# Questions and Predictions at a Helical Site on a DUF1659 Domain Protein

One small alanine on a target helix has four side chains of the starting binder pressed against it. It belongs to a DUF1659 domain-containing protein from Lactobacillus, and the binder is a nanobody. Every structure here is modelled, and every shift in binding is a computer's estimate from those models; nothing has been measured.

Target: MKTNLVEQSVKFGFSGAKYKDNLKERTFKNLKLDADAQKVAQVGRALSTLQKDDGLQSAMLIQHHELELDANE

Starting nanobody: QVQLVESGGRLVQTGGSLRLSCAASGDTFGIYLSGWFRQAPGKEREFVAAIIASDGDTYYADSVAGRFTISRDNAKNTVALQMNSLKPEDTAIYYCAAVQQGPGGELSGYWGQGTQVTVSS

The predicted pose of the binder on its target:
């Protein structure tokens, strides 16, 4: 059975005392399907720098794969 | 040091379009990320959009995805934000931002002075 990656997004977790429970999560949709994970993480670090929080705590790539269903079943 | 100057903010009607521009000057070598944030009265400054200098990859806040487009003019050190289908909740001061990456990987952030966008109903 073939699968196709059809959508990718990222959820960043930013730490900081100004955030409730010291955590702010932000989800960014419509990433390029071939996005480089190291570049995505560095974007999170750059955003943390601009936000002046305590740093990027986590980054999660969220991928949706479509299954190609076999019609001969 | 990097200096950022925004332009293009004005009053527009709901459903209208507006293009913001940001010019970078000074020691611009190593700018890794350019972007836009916005701040409405009484609210925290929030991320809007970013573009990566090396490959042009773009990132958008969920609230503006599909309506706003960030772009970069490589030759002129300028970044633009095309804003379509504007809503009253888009009313804010829009700030240009840049992050410079140094030789050791350290990041330095810079802000412009802001340009006011007002969307009337």
């Amino acid at each position: 059975m073939k699968t196709n990656l059809v959508e990718q997004s990222v959820k960043f977790g930013f730490s900081g005392a100004k955030y409730k429970d010291n955590l702010k999560e932000r989800t960014f949709k419509n990433l390029k399907l071939d996005a480089d994970a190291q570049k995505v993480a560095q974007v999170g670090r750059a955003l943390s720098t601009l936000q002046k929080d305590d740093g990027l705590q986590s980054a999660m790539l969220i991928q949706h794969h479509e299954l190609e269903l076999d019609a001969n079943e | 040091q990097v200096q950022l100057v925004e332009s293009g903010g004005r009053l527009v009607q709901t459903g209208g379009s507006l293009r913001l521009s940001c010019a970078a000057s000074g020691d611009t070598f190593g700018i890794y990320l350019s972007g836009w944030f916005r701040q409405a009265p009484g609210k925290e400054r929030e991320f809007v959009a970013a573009i990566i200098a090396s490959d042009g990859d773009t990132y958008y806040a969920d609230s503006v995805a599909g309506r706003f487009t960030i772009s970069r003019d490589n030759a002129k050190n300028t970044v633009a934000l095309q804003m379509n289908s504007l809503k009253p909740e888009d009313t804010a001061i829009y700030y240009c931002a840049a992050v410079q990456q140094g030789p050791g990987g350290e990041l330095s952030g810079y802000w412009g002075q802001g340009t006011q966008v007002t969307v009337s109903s």

Numbers run sequentially along each chain. The alanine is the target's Ala46. Around it on the helices lie Val43, Leu47 and Leu50, with Phe28 on a neighboring strand and the positive charges of Lys32 and Lys39 toward one side. In the starting model, the binder's Tyr32, Leu33, Val99 and Leu107 meet Ala46, while its Asp55 and Asp57 pair with Lys39 and Lys32. Each candidate below edits the running best, which at first is the starting design.

## 1. Tyrosine 32 to phenylalanine, leucine 107 to isoleucine

What happens when Tyr32 in the first binding loop (CDR1) loses its hydroxyl and Leu107 in the third (CDR3) changes shape?

Prediction: the pair is predicted to weaken binding, so the start remains the running best. Tyr32 rests on the target's Gln42 and Ala46; Phe32 keeps only Ala46. Leu107 touches Arg45, Ala46 and Thr49, whereas Ile107 keeps only Thr49. The thinner contact probably costs something, though the two edits cannot be separated. Asp57 gains a salt bridge with Lys39, which does not make up the difference.

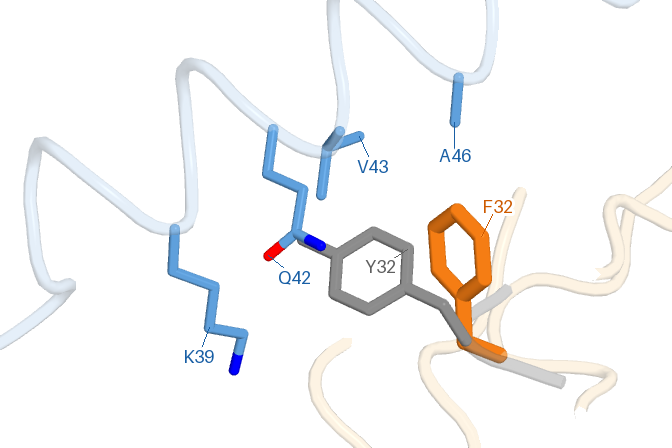
Tyrosine 32 to phenylalanine near the target's Lys39, Gln42, Val43 and Ala46, with the old side chain gray, the new one orange and the target blue. In every panel, a dashed line is a polar contact in that particular model; the text follows the consensus of the predictions, so the two can differ.

## 2. Glutamic acid 106 to proline

Does a rigid proline in place of Glu106 in CDR3 matter?

Prediction: affinity is computed to stay about level, and the edit is not carried forward. Neither residue has a lasting contact with the target, which plausibly explains the small effect. Trp111 of the binder's framework gains a hydrogen bond to the backbone of the target's Leu50, with no clear benefit.

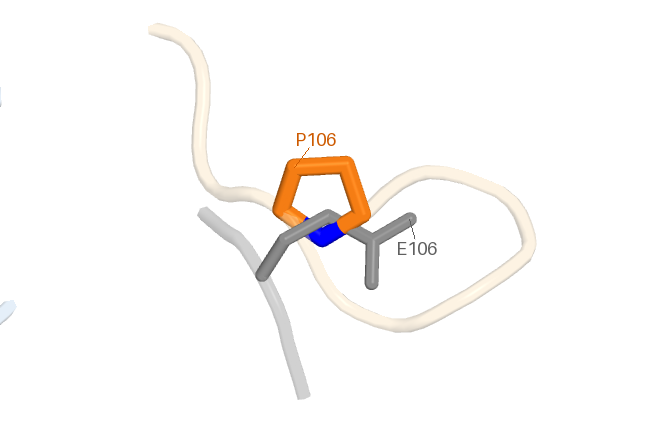
Glutamic acid 106 to proline, with no target residue close enough to be drawn.

## 3. Aspartic acid 57 to glutamine, glutamine 100 to serine

Can Asp57 in the second binding loop (CDR2) give up its charge while Gln100 in CDR3 becomes a smaller serine?

Prediction: predicted affinity rises, and both edits enter the running best. Asp57 forms a salt bridge with the target's Lys32. Gln57 instead packs on Leu31 and Lys32 and hydrogen-bonds to the backbone of Lys32. Glutamine's longer, uncharged side chain may suit this loop better, but Ser100, which has no steady contact, could share the credit. The gain comes despite lost salt bridges from Asp55 to Lys39 and from Asp62 to Lys29.

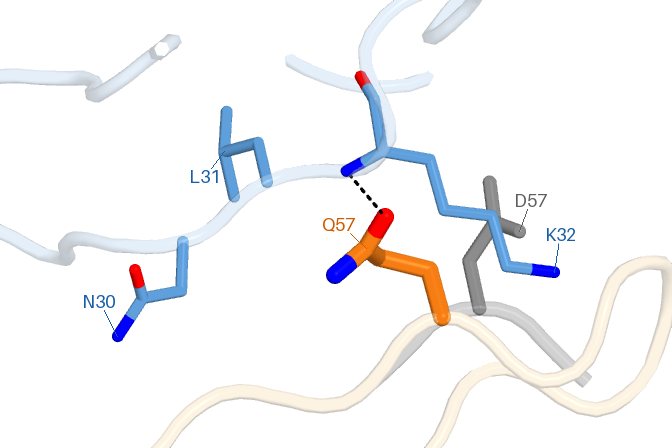
Aspartic acid 57 to glutamine beside the target's Asn30, Leu31 and Lys32.

## 4. Glycine 109 to glutamic acid

What does a negatively charged side chain do at position 109 of CDR3, where glycine has none?

Prediction: this single edit is computed to be favorable and is carried forward. Gly109 only grazes the target's Thr49 and Leu50. Glu109 packs on Thr49 and forms a salt bridge with Lys52. The likely benefit is a side chain that fills a thinly covered spot. It outweighs looser contacts elsewhere, as Leu33 leaves Ala46 and Leu107 no longer packs on Arg45 or Ala46.

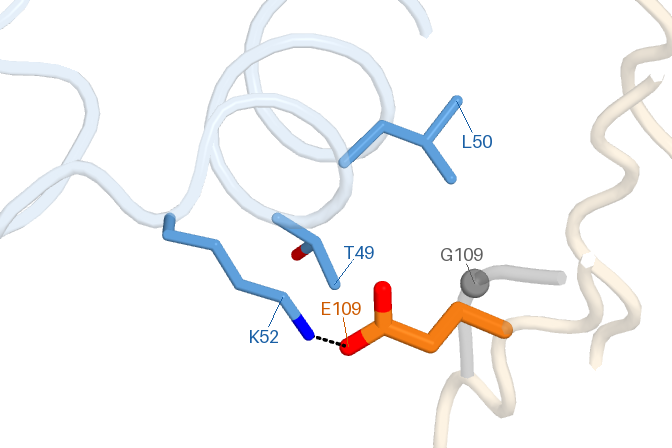
Glycine 109 to glutamic acid beside the target's Thr49, Leu50 and Lys52.

## 5. Alanine 53 to valine, glutamine 57 to aspartic acid, glutamic acid 109 to glycine

Suppose positions 57 and 109 return to their starting residues while Ala53 in CDR2 grows to valine. Is anything lost?

Prediction: yes, predicted affinity falls, and the running best keeps its Ala53, Gln57 and Glu109. Asp57 regains its salt bridge with the target's Lys32, and Asp55 regains one with Lys39. Gly109, however, gives up the pairing with Lys52 and the packing on Thr49. Val53 finds no steady contact. The binder also shifts its pose, so the loss cannot be pinned on one edit.

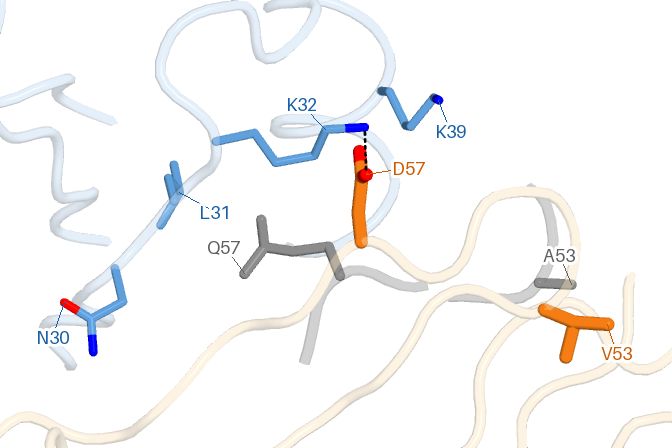
Glutamine 57 to aspartic acid and alanine 53 to valine near the target's Asn30, Leu31, Lys32 and Lys39.

## 6. Serine 54 to glutamine

Will a longer polar side chain at position 54 in CDR2 make use of the target's Lys39?

Prediction: the edit is expected to leave binding much as it was, and Ser54 stays. Serine makes only slight contact with Lys39, while Gln54 forms a hydrogen bond to it. An extra polar contact at the edge may be worth little if water already serves that lysine.

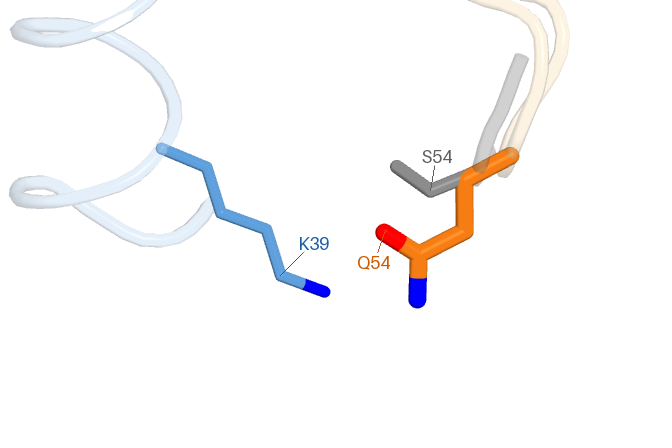
Serine 54 to glutamine beside the target's Lys39.

## 7. Tyrosine 32 to isoleucine, aspartic acid 55 to tyrosine, glutamine 57 to tyrosine

Would two new tyrosines in CDR2 make up for losing the one in CDR1?

Prediction: together the edits are computed to be strongly unfavorable, and none is kept. The contacts do not explain why. Ile32 still rests on the target's Gln42 and Ala46, Tyr55 packs on Lys32, Ala35 and Lys39, and Tyr57 covers Leu31, Lys32 and Ala35. What disappears is modest: the hydrogen bond from Asp55's backbone to Lys32 and the one from Gln57 to the backbone of Asn30.

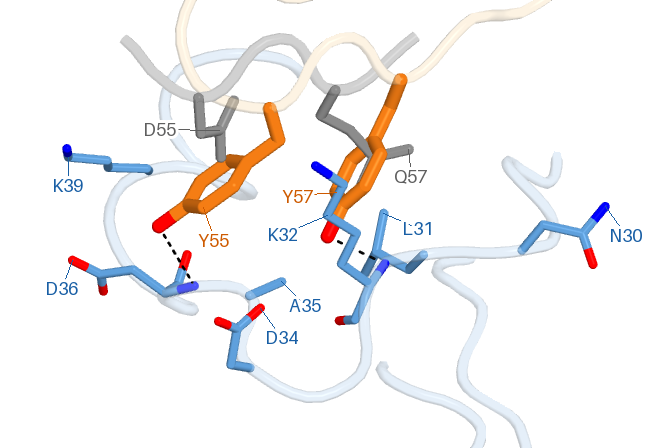
Glutamine 57 and aspartic acid 55 to tyrosine, near the target's Asn30, Leu31, Lys32, Asp34, Ala35, Asp36 and Lys39.

## 8. Isoleucine 52 to tyrosine

Is there room for a large aromatic ring at position 52 of CDR2, where isoleucine packs on the target's Val43?

Prediction: on its own, this edit is predicted to weaken binding severely, and Ile52 stays. The model finds no dependable arrangement for the complex, so there are no new contacts to read. Tyrosine's extra bulk may be hard to fit in this version of the binder, but that is only a guess.

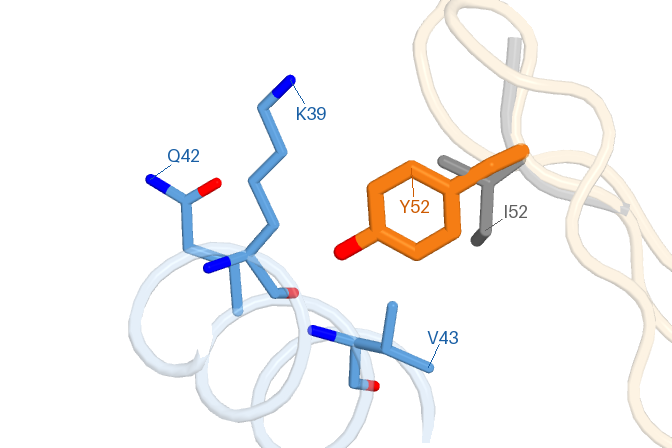
Isoleucine 52 to tyrosine, laid onto the earlier design's pose, near the target's Lys39, Gln42 and Val43.

## 9. Glycine 105 to tyrosine

Does a tyrosine at position 105 of CDR3 find anything to hold?

Prediction: the estimate barely moves, and the running best keeps Gly105. Neither glycine nor tyrosine makes a steady contact with the target. A large aromatic side chain probably adds little where it has no partner.

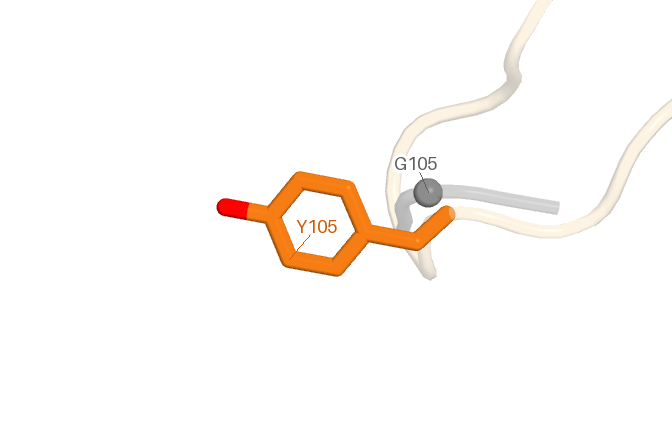
Glycine 105 to tyrosine, with no target residue close enough to be drawn.

## 10. Tyrosine 32 to phenylalanine, tyrosine 59 to methionine, valine 99 to threonine

Can three contact residues, one in each binding loop, change at once?

Prediction: the trio is computed to be neutral and is set aside. Phe32 packs on the target's Lys39, Gln42, Val43 and Ala46, a wider reach than Tyr32 has. Met59 keeps Phe28 and Val43 but loses Leu31, and Thr99 still meets Ala46 and Leu50. The level result probably reflects how much of the contact survives, although opposing effects could be hidden within it.

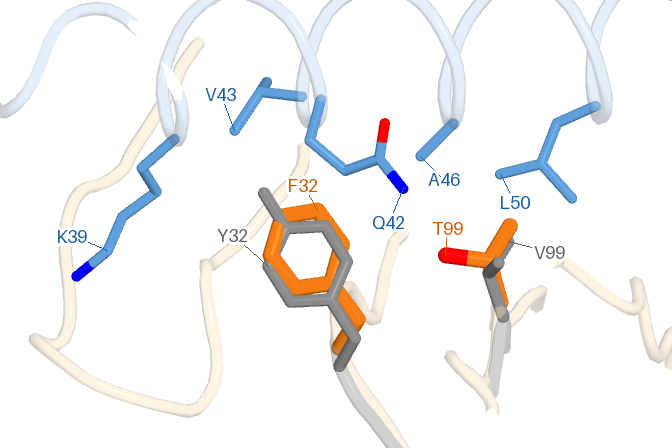
Tyrosine 32 to phenylalanine and valine 99 to threonine near the target's Lys39, Gln42, Val43, Ala46 and Leu50.

## 11. Leucine 33 to tryptophan, tyrosine 59 to methionine, valine 99 to leucine

What if Leu33 in CDR1 and Val99 in CDR3 both become larger while Tyr59 in CDR2 becomes methionine?

Prediction: predicted affinity falls steeply, and all three edits are dropped. In the running best, Leu33 packs on the target's Val43, Tyr59 on Phe28, Leu31 and Val43, and Val99 on Ala46 and Leu50. The edited complex has no dependable pose, so its contacts cannot be compared. Added bulk at positions 33 and 99 is a possible cause, but the edits are not tested apart.

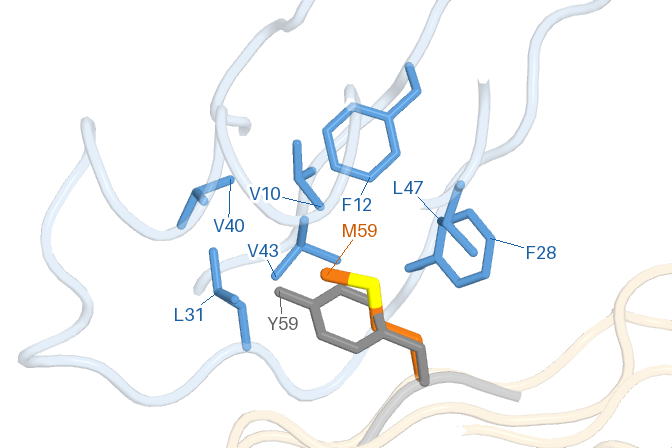
Tyrosine 59 to methionine near the target's Val10, Phe12, Phe28, Leu31, Val40, Val43 and Leu47.

## 12. Glycine 56 to glutamic acid

Can a negative charge at position 56 of CDR2 capture the target's Lys32?

Prediction: binding is modelled as essentially unchanged, and Gly56 remains. Both residues make only passing contact with Lys32, and no salt bridge forms. Opposite charge seems to offer little here without a firm contact.

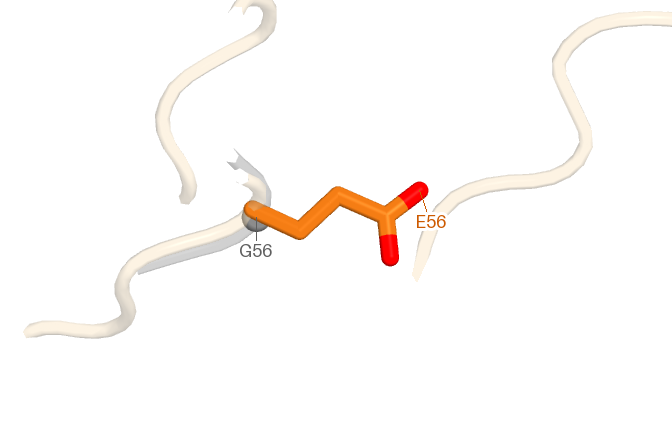
Glycine 56 to glutamic acid, with no target residue close enough to be drawn.

## 13. Tyrosine 32 to serine, leucine 107 to tryptophan

Could a large tryptophan at position 107 stand in for the ring lost at position 32?

Prediction: the exchange is predicted to weaken binding greatly, and the running best is untouched. Ser32 loses the packing that Tyr32 has on the target's Gln42 and Ala46. Trp107 packs on Gln42, in place of Leu107's light touch on Ala46 and Thr49. Small, polar serine probably leaves Ala46 poorly covered, though tryptophan may add its own cost.

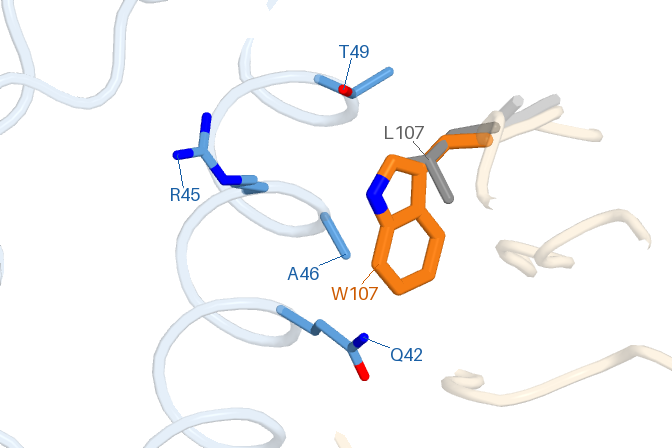
Leucine 107 to tryptophan near the target's Gln42, Arg45, Ala46 and Thr49.

## 14. Glutamic acid 109 to glutamine

How much does the charge at position 109 matter if the side chain keeps its size?

Prediction: little, it seems, because affinity is computed to hold steady; the running best retains Glu109. Glutamine gives up the salt bridge with the target's Lys52 but still packs on Thr49 and hydrogen-bonds to its backbone. That new polar contact may offset the lost charge pairing.

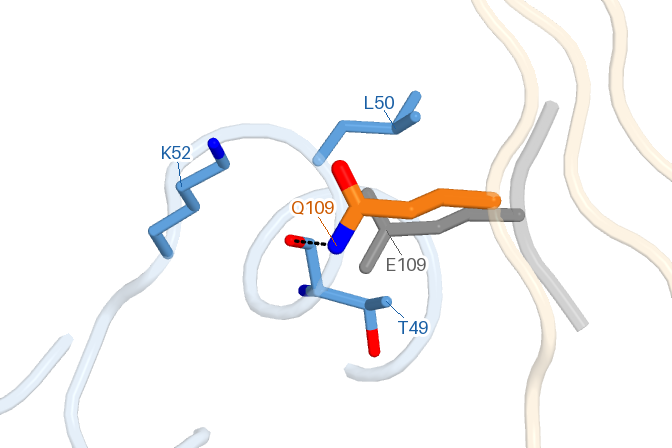
Glutamic acid 109 to glutamine beside the target's Thr49, Leu50 and Lys52.

## 15. Tyrosine 32 to asparagine, glutamine 101 to isoleucine, glutamic acid 109 to tyrosine

Does a tyrosine at position 109 help when Tyr32 becomes asparagine and Gln101 in CDR3 becomes isoleucine?

Prediction: the combination is computed to be highly unfavorable, and nothing is carried forward. Asn32 loses the target's Gln42 and Ala46, a likely part of the cost since asparagine is smaller and more polar. Tyr109 packs on Thr49 and Leu50 and hydrogen-bonds to Thr49, but the salt bridge with Lys52 is gone. Ile101 only brushes Gln42, as Gln101 does. The shares remain unknown.

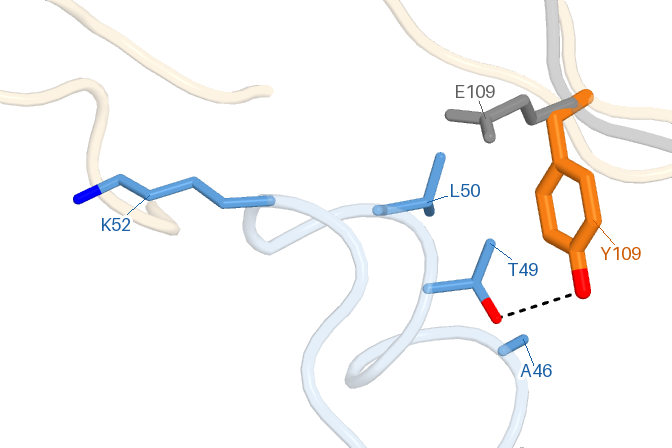
Glutamic acid 109 to tyrosine near the target's Ala46, Thr49, Leu50 and Lys52.

## 16. Serine 54 to asparagine, aspartic acid 55 to glutamic acid, valine 99 to leucine

Is a longer acid at position 55 helpful alongside small changes at 54 and 99?

Prediction: predicted affinity falls, and the running best stands. Glu55 gains a salt bridge with the target's Lys39 and keeps its backbone hydrogen bond to Lys32. Against that, Leu99 holds Ala46 but loses Leu50, Asn54 loses its faint touch on Lys39, and Glu109 no longer packs on Thr49. The weaker contact around Leu50 and Thr49 may outweigh the added charge pair.

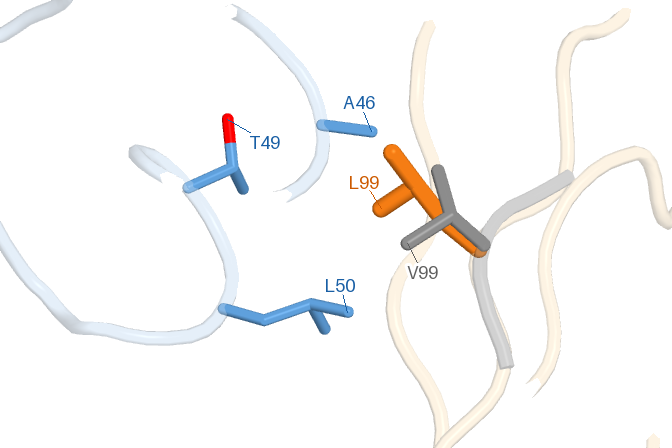
Valine 99 to leucine near the target's Ala46, Thr49 and Leu50.

## 17. Tyrosine 32 to lysine

With nothing else altered, can position 32 accept a positive charge?

Prediction: the single edit is predicted to weaken binding drastically, and Tyr32 stays. Lysine has no steady contact with the target, losing both Gln42 and Ala46, and the whole pose shifts. A charged side chain is probably a poor match for nonpolar Ala46.

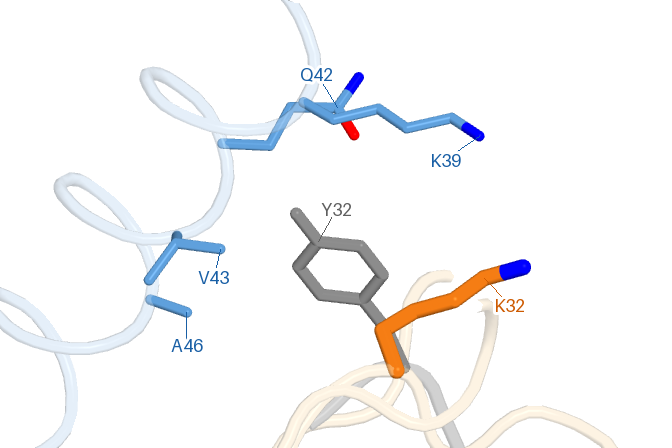
Tyrosine 32 to lysine near the target's Lys39, Gln42, Val43 and Ala46.

## 18. Glycine 105 to tyrosine, leucine 107 to phenylalanine

Do two aromatic residues in CDR3 improve its hold on the helix?

Prediction: no real change is expected, and neither edit is adopted. Phe107 packs on the target's Gln42, Arg45 and Ala46, where Leu107 only skims Ala46 and Thr49. Tyr105 barely reaches Gln42. The contacts do not show why the broader packing brings no gain.

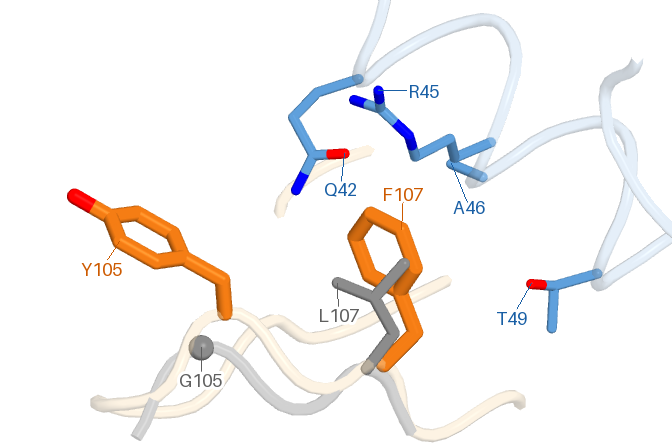
Leucine 107 to phenylalanine and glycine 105 to tyrosine near the target's Gln42, Arg45, Ala46 and Thr49.

## 19. Isoleucine 52 to tyrosine, glutamine 101 to glutamic acid, glutamic acid 106 to proline

What becomes of tyrosine at position 52 when two CDR3 edits accompany it?

Prediction: the set is predicted to strengthen binding, and all three edits join the running best. Ile52 packs only on the target's Val43; Tyr52 packs on Lys39, Gln42 and Val43 and hydrogen-bonds to Gln42. This wider, partly polar contact probably contributes. Yet the same tyrosine fares very badly alone, and neither Glu101, which just grazes Gln42, nor Pro106, which has no steady contact, shows why the company matters.

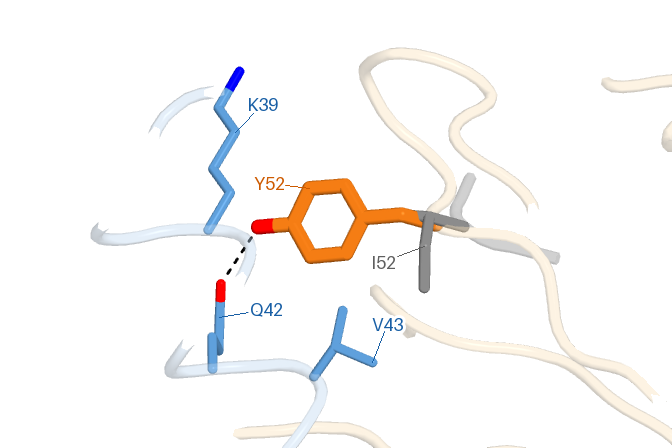
Isoleucine 52 to tyrosine beside the target's Lys39, Gln42 and Val43.

## The overall best

The last candidate is the overall best, with predicted affinity far above the start. It combines Tyr52, Gln57, Ser100, Glu101, Pro106 and Glu109.

Final nanobody: QVQLVESGGRLVQTGGSLRLSCAASGDTFGIYLSGWFRQAPGKEREFVAAIYASDGQTYYADSVAGRFTISRDNAKNTVALQMNSLKPEDTAIYYCAAVSEGPGGPLSEYWGQGTQVTVSS

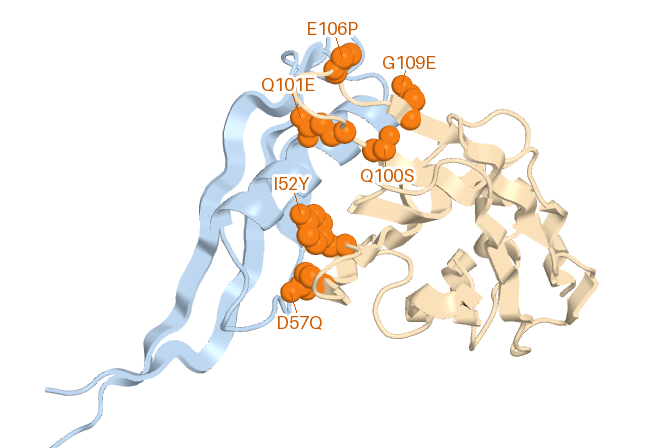
The whole final complex, with the target pale blue, the binder pale orange and the side chains that differ from the start shown as orange spheres.

## What this target wants from a binder

The predictions favor a nonpolar center with selective polar contacts around it. Position 32 carries much of the interface over the target's Gln42 and Ala46. Tyrosine is the safest choice there, and phenylalanine gives mixed results in combinations. Lysine alone is strongly disfavored, and serine, asparagine and isoleucine appear only in combinations that do badly.

Leu33, Tyr59 and Val99 cover Val43, Phe28, Ala46 and Leu50. Keeping them moderate in size looks prudent: both sets containing leucine at 99 lose ground, although other edits share the blame. Position 107 tolerates phenylalanine, at least alongside Tyr105.

Toward Lys32, glutamine at 57 appears in a favorable pair, and its hydrogen bond to the target's backbone offers a plausible reason. Near Thr49 and Lys52, position 109 wants a polar side chain able to reach the target; glutamic acid and glutamine score alike. At position 52, tyrosine can engage Gln42, but its benefit depends on the surrounding sequence and should not be assumed.

The predictions give little support to adding charge or bulk for its own sake. New salt bridges accompany several losing candidates, and extra aromatic contacts often bring no gain.